# Reading a nanobody interface on a TM1367-like domain

A tryptophan on a β-strand, with a tyrosine nearby, marks this site on the cyclophilin TM1367-like domain-containing protein. The binder is a nanobody. All structures and outcomes here are computational predictions of the interface, and none was measured in a lab.

Target (possibly one domain of the protein): MGTLVLIFESVGEVEVELSGKNPKTVEAIIRATPFESRVNLWGDEIYFRTPVKVPQEVGEEVVELGAVAYWPPGDALCVFFGPTPVSRPGEIRPASPVNVIGRVKGDLERLRKVKQGERVRVEYRP

Starting nanobody: QVQLQESGGGLVQAGGSLRLSCAASGSTSGIFLMGWYRQAPGKEREFVATITSTGYTLYADSVKGRFTISRDNAKNTVYLQMNSLKPEDTAVYYCAVHILFVSGGDSRNDYWGQGTQVTVSS

Predicted structure:
Amino acid sequence: MGTLVLIFESVGEVEVELSGKNPKTVEAIIRATPFESRVNLWGDEIYFRTPVKVPQEVGEEVVELGAVAYWPPGDALCVFFGPTPVSRPGEIRPASPVNVIGRVKGDLERLRKVKQGERVRVEYRP
Amino acid sequence: QVQLQESGGGLVQAGGSLRLSCAASGSTSGIFLMGWYRQAPGKEREFVATITSTGYTLYADSVKGRFTISRDNAKNTVYLQMNSLKPEDTAVYYCAVHILFVSGGDSRNDYWGQGTQVTVSS
Repeated sequence: MGTLVLIFESVGEVEVELSGKNPKTVEAIIRATPFESRVNLWGDEIYFRTPVKVPQEVGEEVVELGAVAYWPPGDALCVFFGPTPVSRPGEIRPASPVNVIGRVKGDLERLRKVKQGERVRVEYRP
Repeated sequence: QVQLQESGGGLVQAGGSLRLSCAASGSTSGIFLMGWYRQAPGKEREFVATITSTGYTLYADSVKGRFTISRDNAKNTVYLQMNSLKPEDTAVYYCAVHILFVSGGDSRNDYWGQGTQVTVSS
């Protein structure tokens, strides 16, 4: 399985290790690459629109640190690097269930430098 | 720009009820998440309840079963029905909204009200 790469203007390349949890969602994301979008922030979450429109698959209400997930209500890809405004202590909680597609490889702290409205490019590298 | 107007706060005895309202005006297209947060003196602001435009709700553990959030999408208004109030619920309650996607030139996704005081006496 190849690697999904998120390329942020501010921090460069962020690699995502893809998981088998939501295979239809993962395939749809891969098929849509490459694409560009604009960053939105919500607590310690980066999210941005995709051209992908798929329903909830195996939806999760709570995610692990570093999770990358597809959020159906906004056709969005999300990166969780800490708590969101609705997280309980010790958890990371999306606004509603997400299809987890992978996890950020490496250091998450540089994601804190990603800025509202900056460009992001999504690529797949087989 | 979004403006938020809270109402419904006040003084109530323990066991009583209050209903908070928050109306959003201005550039309200794209409001996805509406909700309530609270801050007691000397404490950090904490999450109380949120509701998405599709009706999905989340509650803090401390209020679940006692508080009910609802919204009227046509009026861009969110409500918080607070029942079985306890002195521990005393706080300034802030309405907040999250605009899902901002387009070029827009400065922010989050807007906050000025807050409304809720005081629960024993």

Numbering is sequential along each chain, without an antibody scheme. Replacements are always in the binder, and each variant is built on and compared with the current lead, initially the starting nanobody.

## The W42 patch and the CDR2 side

The first variant combines L33→F and H98→N. Both original residues lie against target W42, and H98 also hydrogen-bonds to target Y47. It ranks far lower. F33 extends to target W71 and A95, while N98 keeps the hydrogen bond but leaves W42. Crowding by the new ring or loss of the histidine's packing could be responsible.

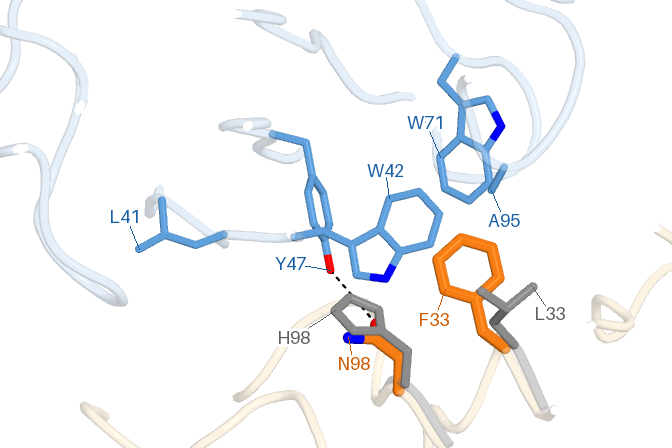
L33→F and H98→N near target W42, Y47 and W71, with old side chains gray, new ones orange and target residues blue. Dashes in these pictures mark polar contacts in a single prediction; the text goes by what most predictions agree on, which may be fewer bonds.

Y59→F changes a CDR2 residue whose backbone bonds to target R88. Predicted affinity is about the same, so the lead stays. The bond survives, as expected when it doesn't involve the side chain.

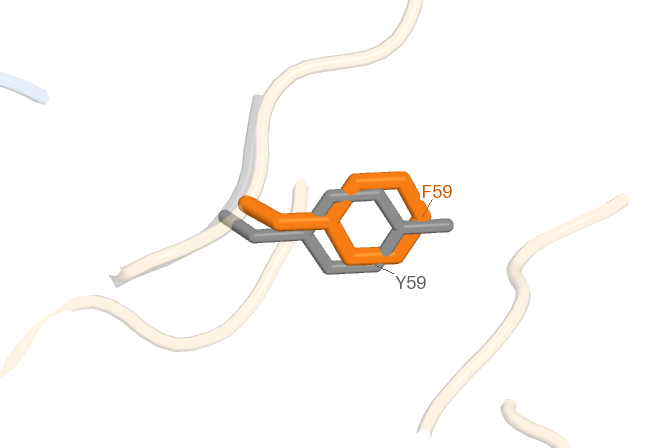
Y59→F, with no target residue close enough to draw.

Next come L58→F and V102→Y. L58 rests on target V86, R93 and A95, and the V102 backbone bonds to target N40. This is a poorer predicted binder. Y102 keeps that bond and adds target Q116 and G117, but F58 trades V86 and A95 for R88. A flat ring may fit that nonpolar patch less well than leucine.

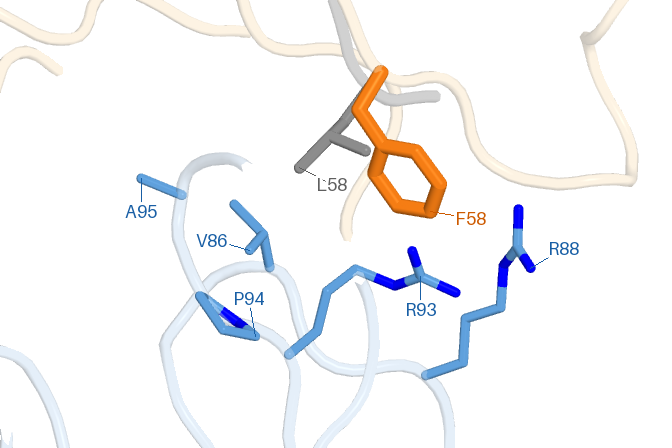
L58→F among target V86, R88, R93 and A95.

Y56→V with L58→K alters that same leucine and the tyrosine covering target A95, S96 and P97. The variant scores far below the lead, and the model cannot place it reliably. Shrinking the ring while bringing a positive charge near R93 plausibly undermines this side of the interface.

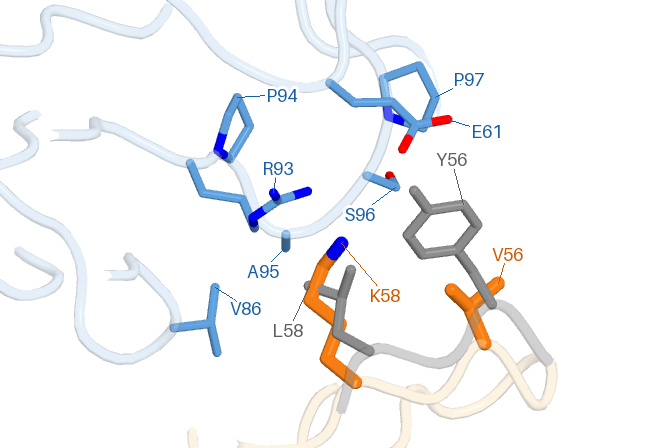
Y56→V and L58→K beside target V86, R93, A95 and P97.

## The aromatic surface around W71 and Y47

One variant carries F32→I, Y56→R, F101→D and D110→L. F32 contacts target W71 and P73, Y56 covers A95 through P97, F101 meets Y47, R49 and G74, and D110 grazes W42. Predicted affinity is much lower. I32 retains only W71 and R56 only P97, while D101 just brushes R49 and L110 finds no lasting partner. Removing so much aromatic packing at once probably costs too much.

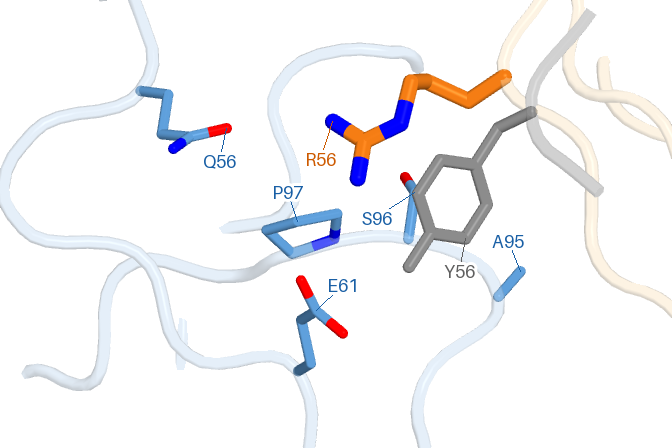
Y56→R near target E61, A95, S96 and P97.

F32→Y and Y56→I revisit the rings on target W71/P73 and A95 through P97. The result is level with the lead, which stays. Y32 keeps W71, I56 has no consistent contact, and binder L58 loses R93 and A95. New CDR3 contacts with target N40, A76 and Q116 may compensate. Evidently the ring at 56 is not always essential.

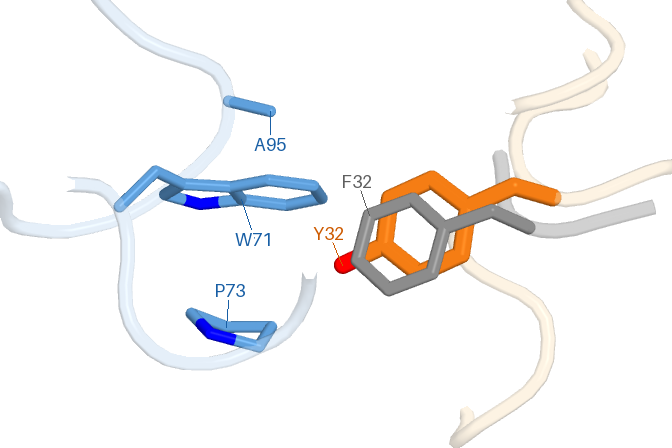
F32→Y beside target W71, P73 and A95.

Y56→I returns with I99→Y, which changes a residue that only skims target Y47. This pair ranks far lower. I56 touches target S96 and the Y99 backbone bonds to Y47, but binder L100 stops packing against Y47. Since I56 was tolerated in other company, a bulky Y99 disturbing CDR3 is the likelier explanation.

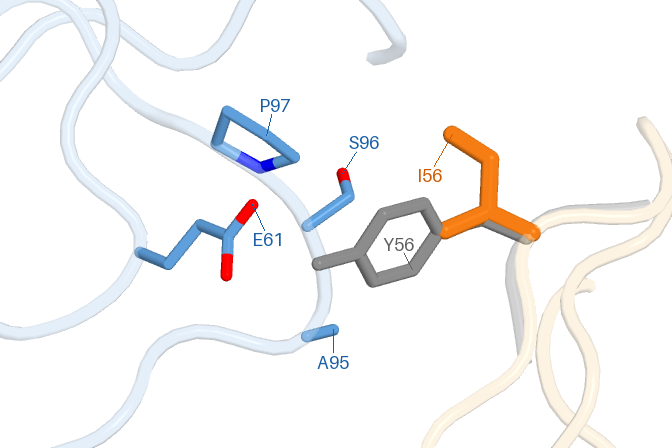
Y56→I near target A95, S96 and P97.

## CDR3 along the N40 strand

I99→L, L100→K, F101→Y and N109→R arrive together. I99 skims target Y47, L100 contacts Y47 and W71, F101 lies on Y47, R49 and G74, and N109 hydrogen-bonds to N40 and Q116. The replacements are predicted to diminish binding. L99 changes little, K100 sits near positively charged R49, Y101 moves to target R38 and G117, and R109 loses its hold. Charge repulsion and lost hydrogen bonds are both plausible causes.

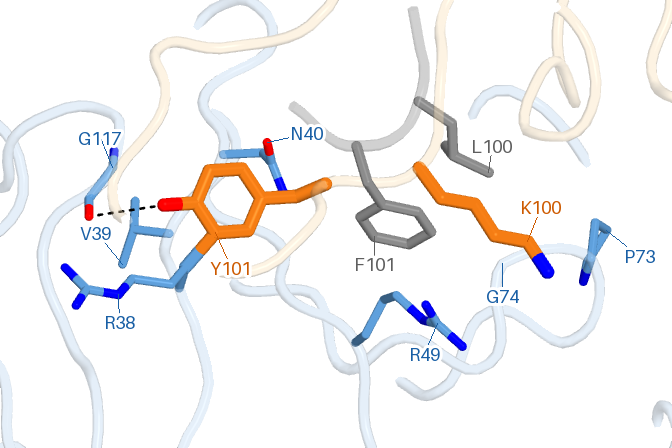
L100→K and F101→Y near target R38, N40, R49 and G74.

F101→L alone replaces the ring on target Y47, R49 and G74. It is a better predicted binder and becomes the current lead. L101 packs against target R38 and N40 instead, and its backbone bonds to N40. Binder L33 and T52 gain target A95 and T54 gains P73, while some contacts along target P85 through R88 disappear. The smaller, branched side chain seems to let the loop settle differently.

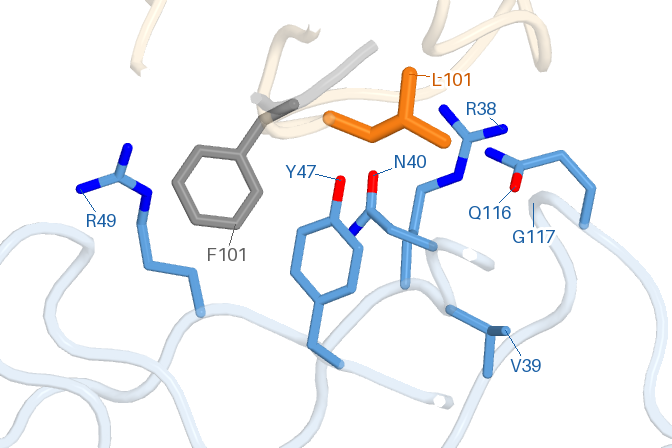
F101→L among target R38, N40, Y47 and R49.

L33→F with L101→F swaps the leucines on target W42/A95 and R38/N40 for rings. The variant scores far below the new lead. F33 adds W71, F101 returns to the Y47/R49 surface, and binder T52 and T54 lose the contacts they had gained. The reversal probably explains part of the drop, and F33 now features in a second large loss.

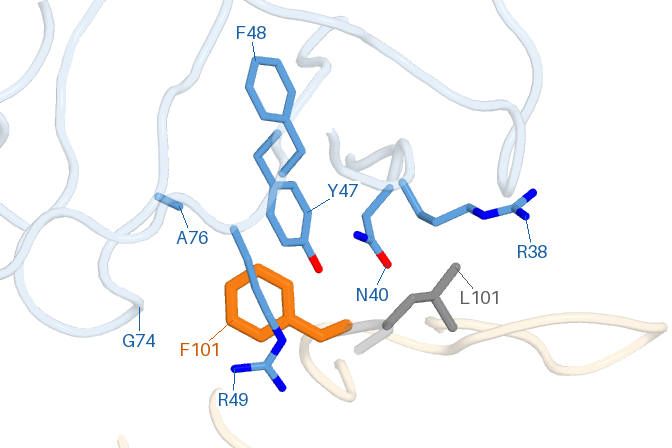
L101→F near target N40, Y47, F48 and R49.

D106→E and N109→Q each add a methylene. D106 grazes target R38, while N109 contacts N40 and Q116 and hydrogen-bonds to Y47 and the L41 backbone. Predicted affinity is lower. E106 has no stable partner, and Q109 keeps L41 but bonds to Q116 instead of Y47. Binder L101 also leaves R38, and S107 loses its Q116 bond. Asparagine's shorter reach may suit this polar niche.

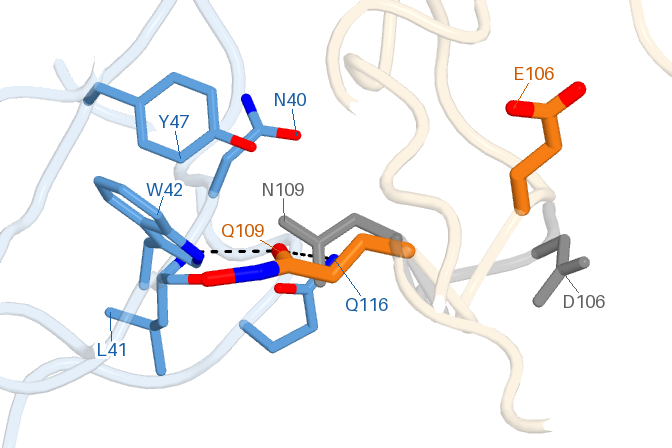
D106→E and N109→Q, shown with target N40, L41, Y47 and Q116.

The next set is L33→M, L101→F, D106→S and S107→R. The leucines sit on target W42/A95 and R38/N40, D106 grazes R38, and the S107 backbone bonds to Q116. It ranks lower, and the binder shifts position. M33 keeps leucine's partners, F101 moves back to Y47, R49 and G74, S106 holds nothing steadily, and R107 only brushes Q116. Undoing L101 is the best-supported suspect.

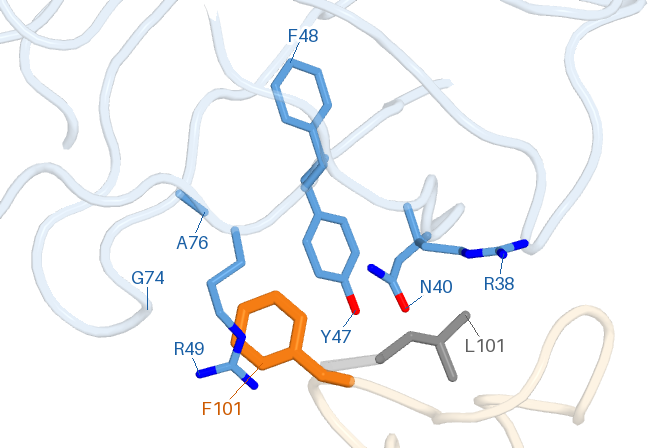
L101→F beside target R38, Y47, R49 and G74.

## The R38 edge and neighboring loops

S53→R changes a residue with no regular target contact, and S103→F one that skims target R38. Together they are predicted to boost binding, and both enter the lead. R53 still has no steady partner, but F103 spreads over target E36, S37, R38 and R119. Binder G105, D106 and S107 gain hydrogen bonds to R38. The ring may help organize the loop, though the pair cannot establish that.

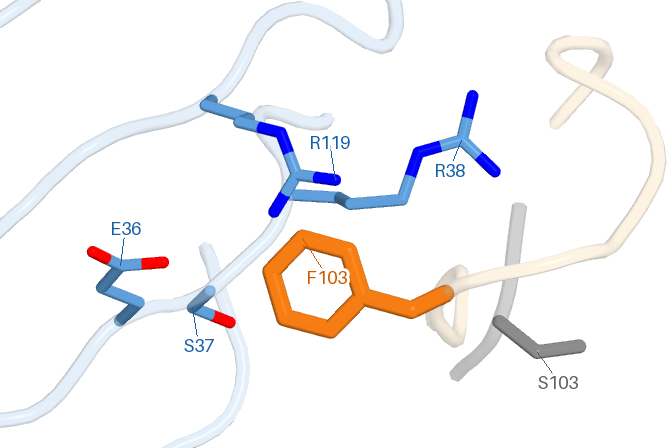
S103→F against target E36, S37, R38 and R119.

Then come F32→L, L100→I, D106→S and S107→T. F32 touches target W71, L100 lies on Y47, R49 and G74, the D106 backbone bonds to R38, and S107 bonds to R38 and Q116. This variant scores above the lead and replaces it. L32 adds G74, I100 trades G74 for F48, S106 keeps its backbone bond, and T107 keeps Q116 and adds G117 while releasing R38. Binder R53 now bonds to the target P73 backbone, and H98 to W42. These modest shape changes may improve the fit collectively.

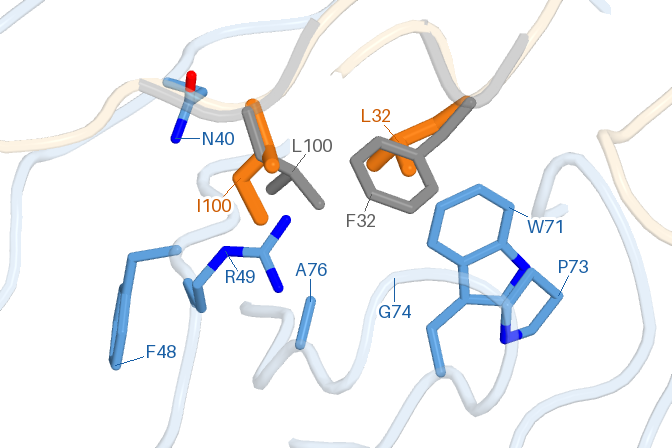
F32→L and L100→I near target F48, R49, W71 and G74.

I100→Y and N109→L alter the packing on target Y47 through R49 and the asparagine bonded to L41 and Y47. The result is a much poorer predicted binder. Y100 bonds to the backbones of target R49 and G74, but L109 cannot make asparagine's side-chain hydrogen bonds. Binder H98 and I99 also lose their bonds to W42 and Y47. The new bonds apparently fail to offset the disrupted network.

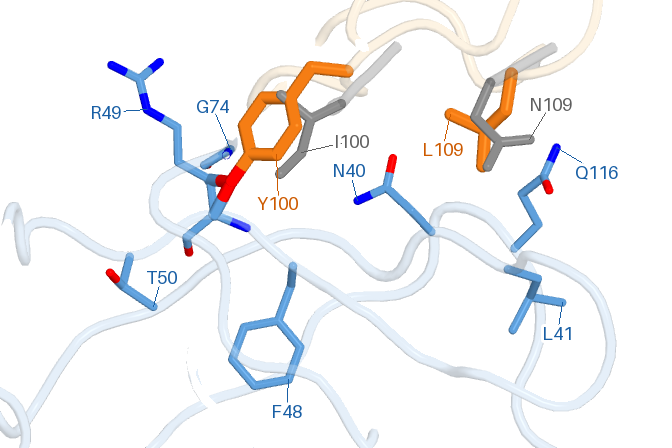
I100→Y and N109→L among target N40, L41, R49 and G74.

F103→S alone removes the ring from target E36, S37, R38 and R119. The ranking is essentially unchanged, and the lead keeps F103. S103 hardly reaches R38, and binder V102 loses its backbone bond there. The contacts don't explain this tolerance, which cautions against crediting F103 for the earlier gain.

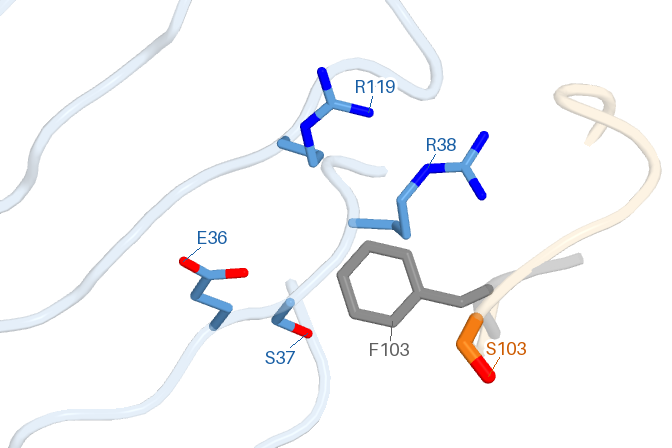
F103→S beside target E36, S37, R38 and R119.

F103→L accompanies N109→F, changing that same ring and the asparagine contacting target N40, L41, Y47 and Q116. Predicted affinity is far lower. L103 keeps all its partners except R119, whereas F109 touches only Q116. Because even serine is tolerated at 103, the lost hydrogen bonds at 109 are the probable cause.

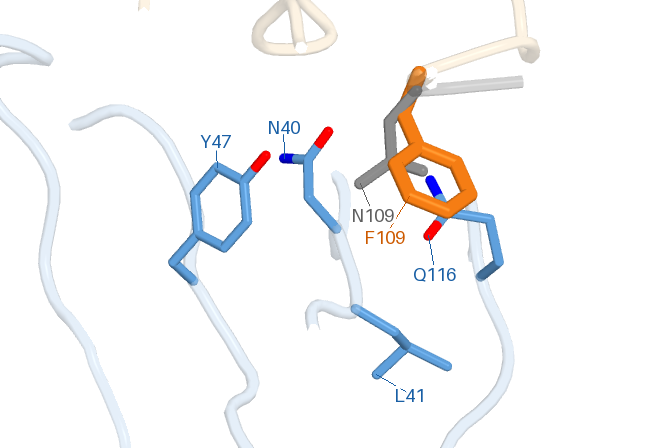
N109→F near target N40, L41, Y47 and Q116.

T54→N, Y56→T, L58→K and N109→D change residues on target P73, A95 through P97, the V86/R93/A95 patch and the L41/Y47 niche, respectively. The variant ranks far lower, with no trustworthy binding arrangement. Aspartate lacks asparagine's side-chain donor, and K58 again brings charge to the R93 patch, but either explanation is tentative.

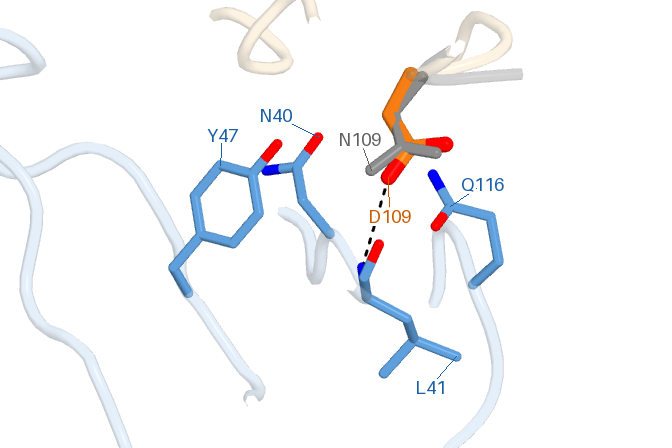
N109→D near target N40, L41, Y47 and Q116.

## The complete interface

The best design carries F32→L, S53→R, L100→I, F101→L, S103→F, D106→S and S107→T. It ranks far above the start, and its interface is predicted with confidence.

Final nanobody: QVQLQESGGGLVQAGGSLRLSCAASGSTSGILLMGWYRQAPGKEREFVATITRTGYTLYADSVKGRFTISRDNAKNTVYLQMNSLKPEDTAVYYCAVHIILVFGGSTRNDYWGQGTQVTVSS

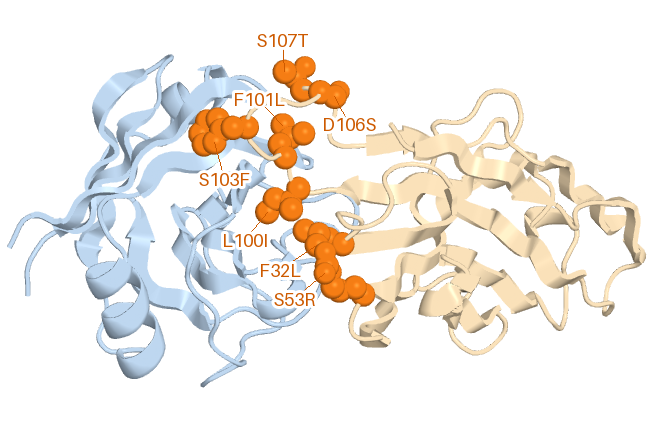
The final complex, with the target pale blue, the binder pale orange and side chains that differ from the start as orange spheres.

The predictions favor a CDR3 that makes backbone hydrogen bonds to target R38, N40, Y47 and Q116, supported by medium-sized aliphatic side chains. The clearest preference is leucine over phenylalanine at binder 101, the only gain isolated to one replacement. I100 on target Y47 through R49 and L32 on W71 belong to a favorable combination.

They also favor N109 as a short, neutral hydrogen-bonding residue, L33 and H98 against target W42, and L58 on the V86/R93/A95 patch. Every variant changing these positions ranks lower, although each includes other replacements. Y56 covers target A95 through P97 but can give way to isoleucine in one setting, while 59 and 103 each tolerate a substitute.

On this evidence, avoid rings at binder 33, 99 and 109, and lysine at 58 or 100, beside target arginines. Extra contacts alone are a poor guide to predicted binding here, so check what each replacement does to the neighboring hydrogen bonds.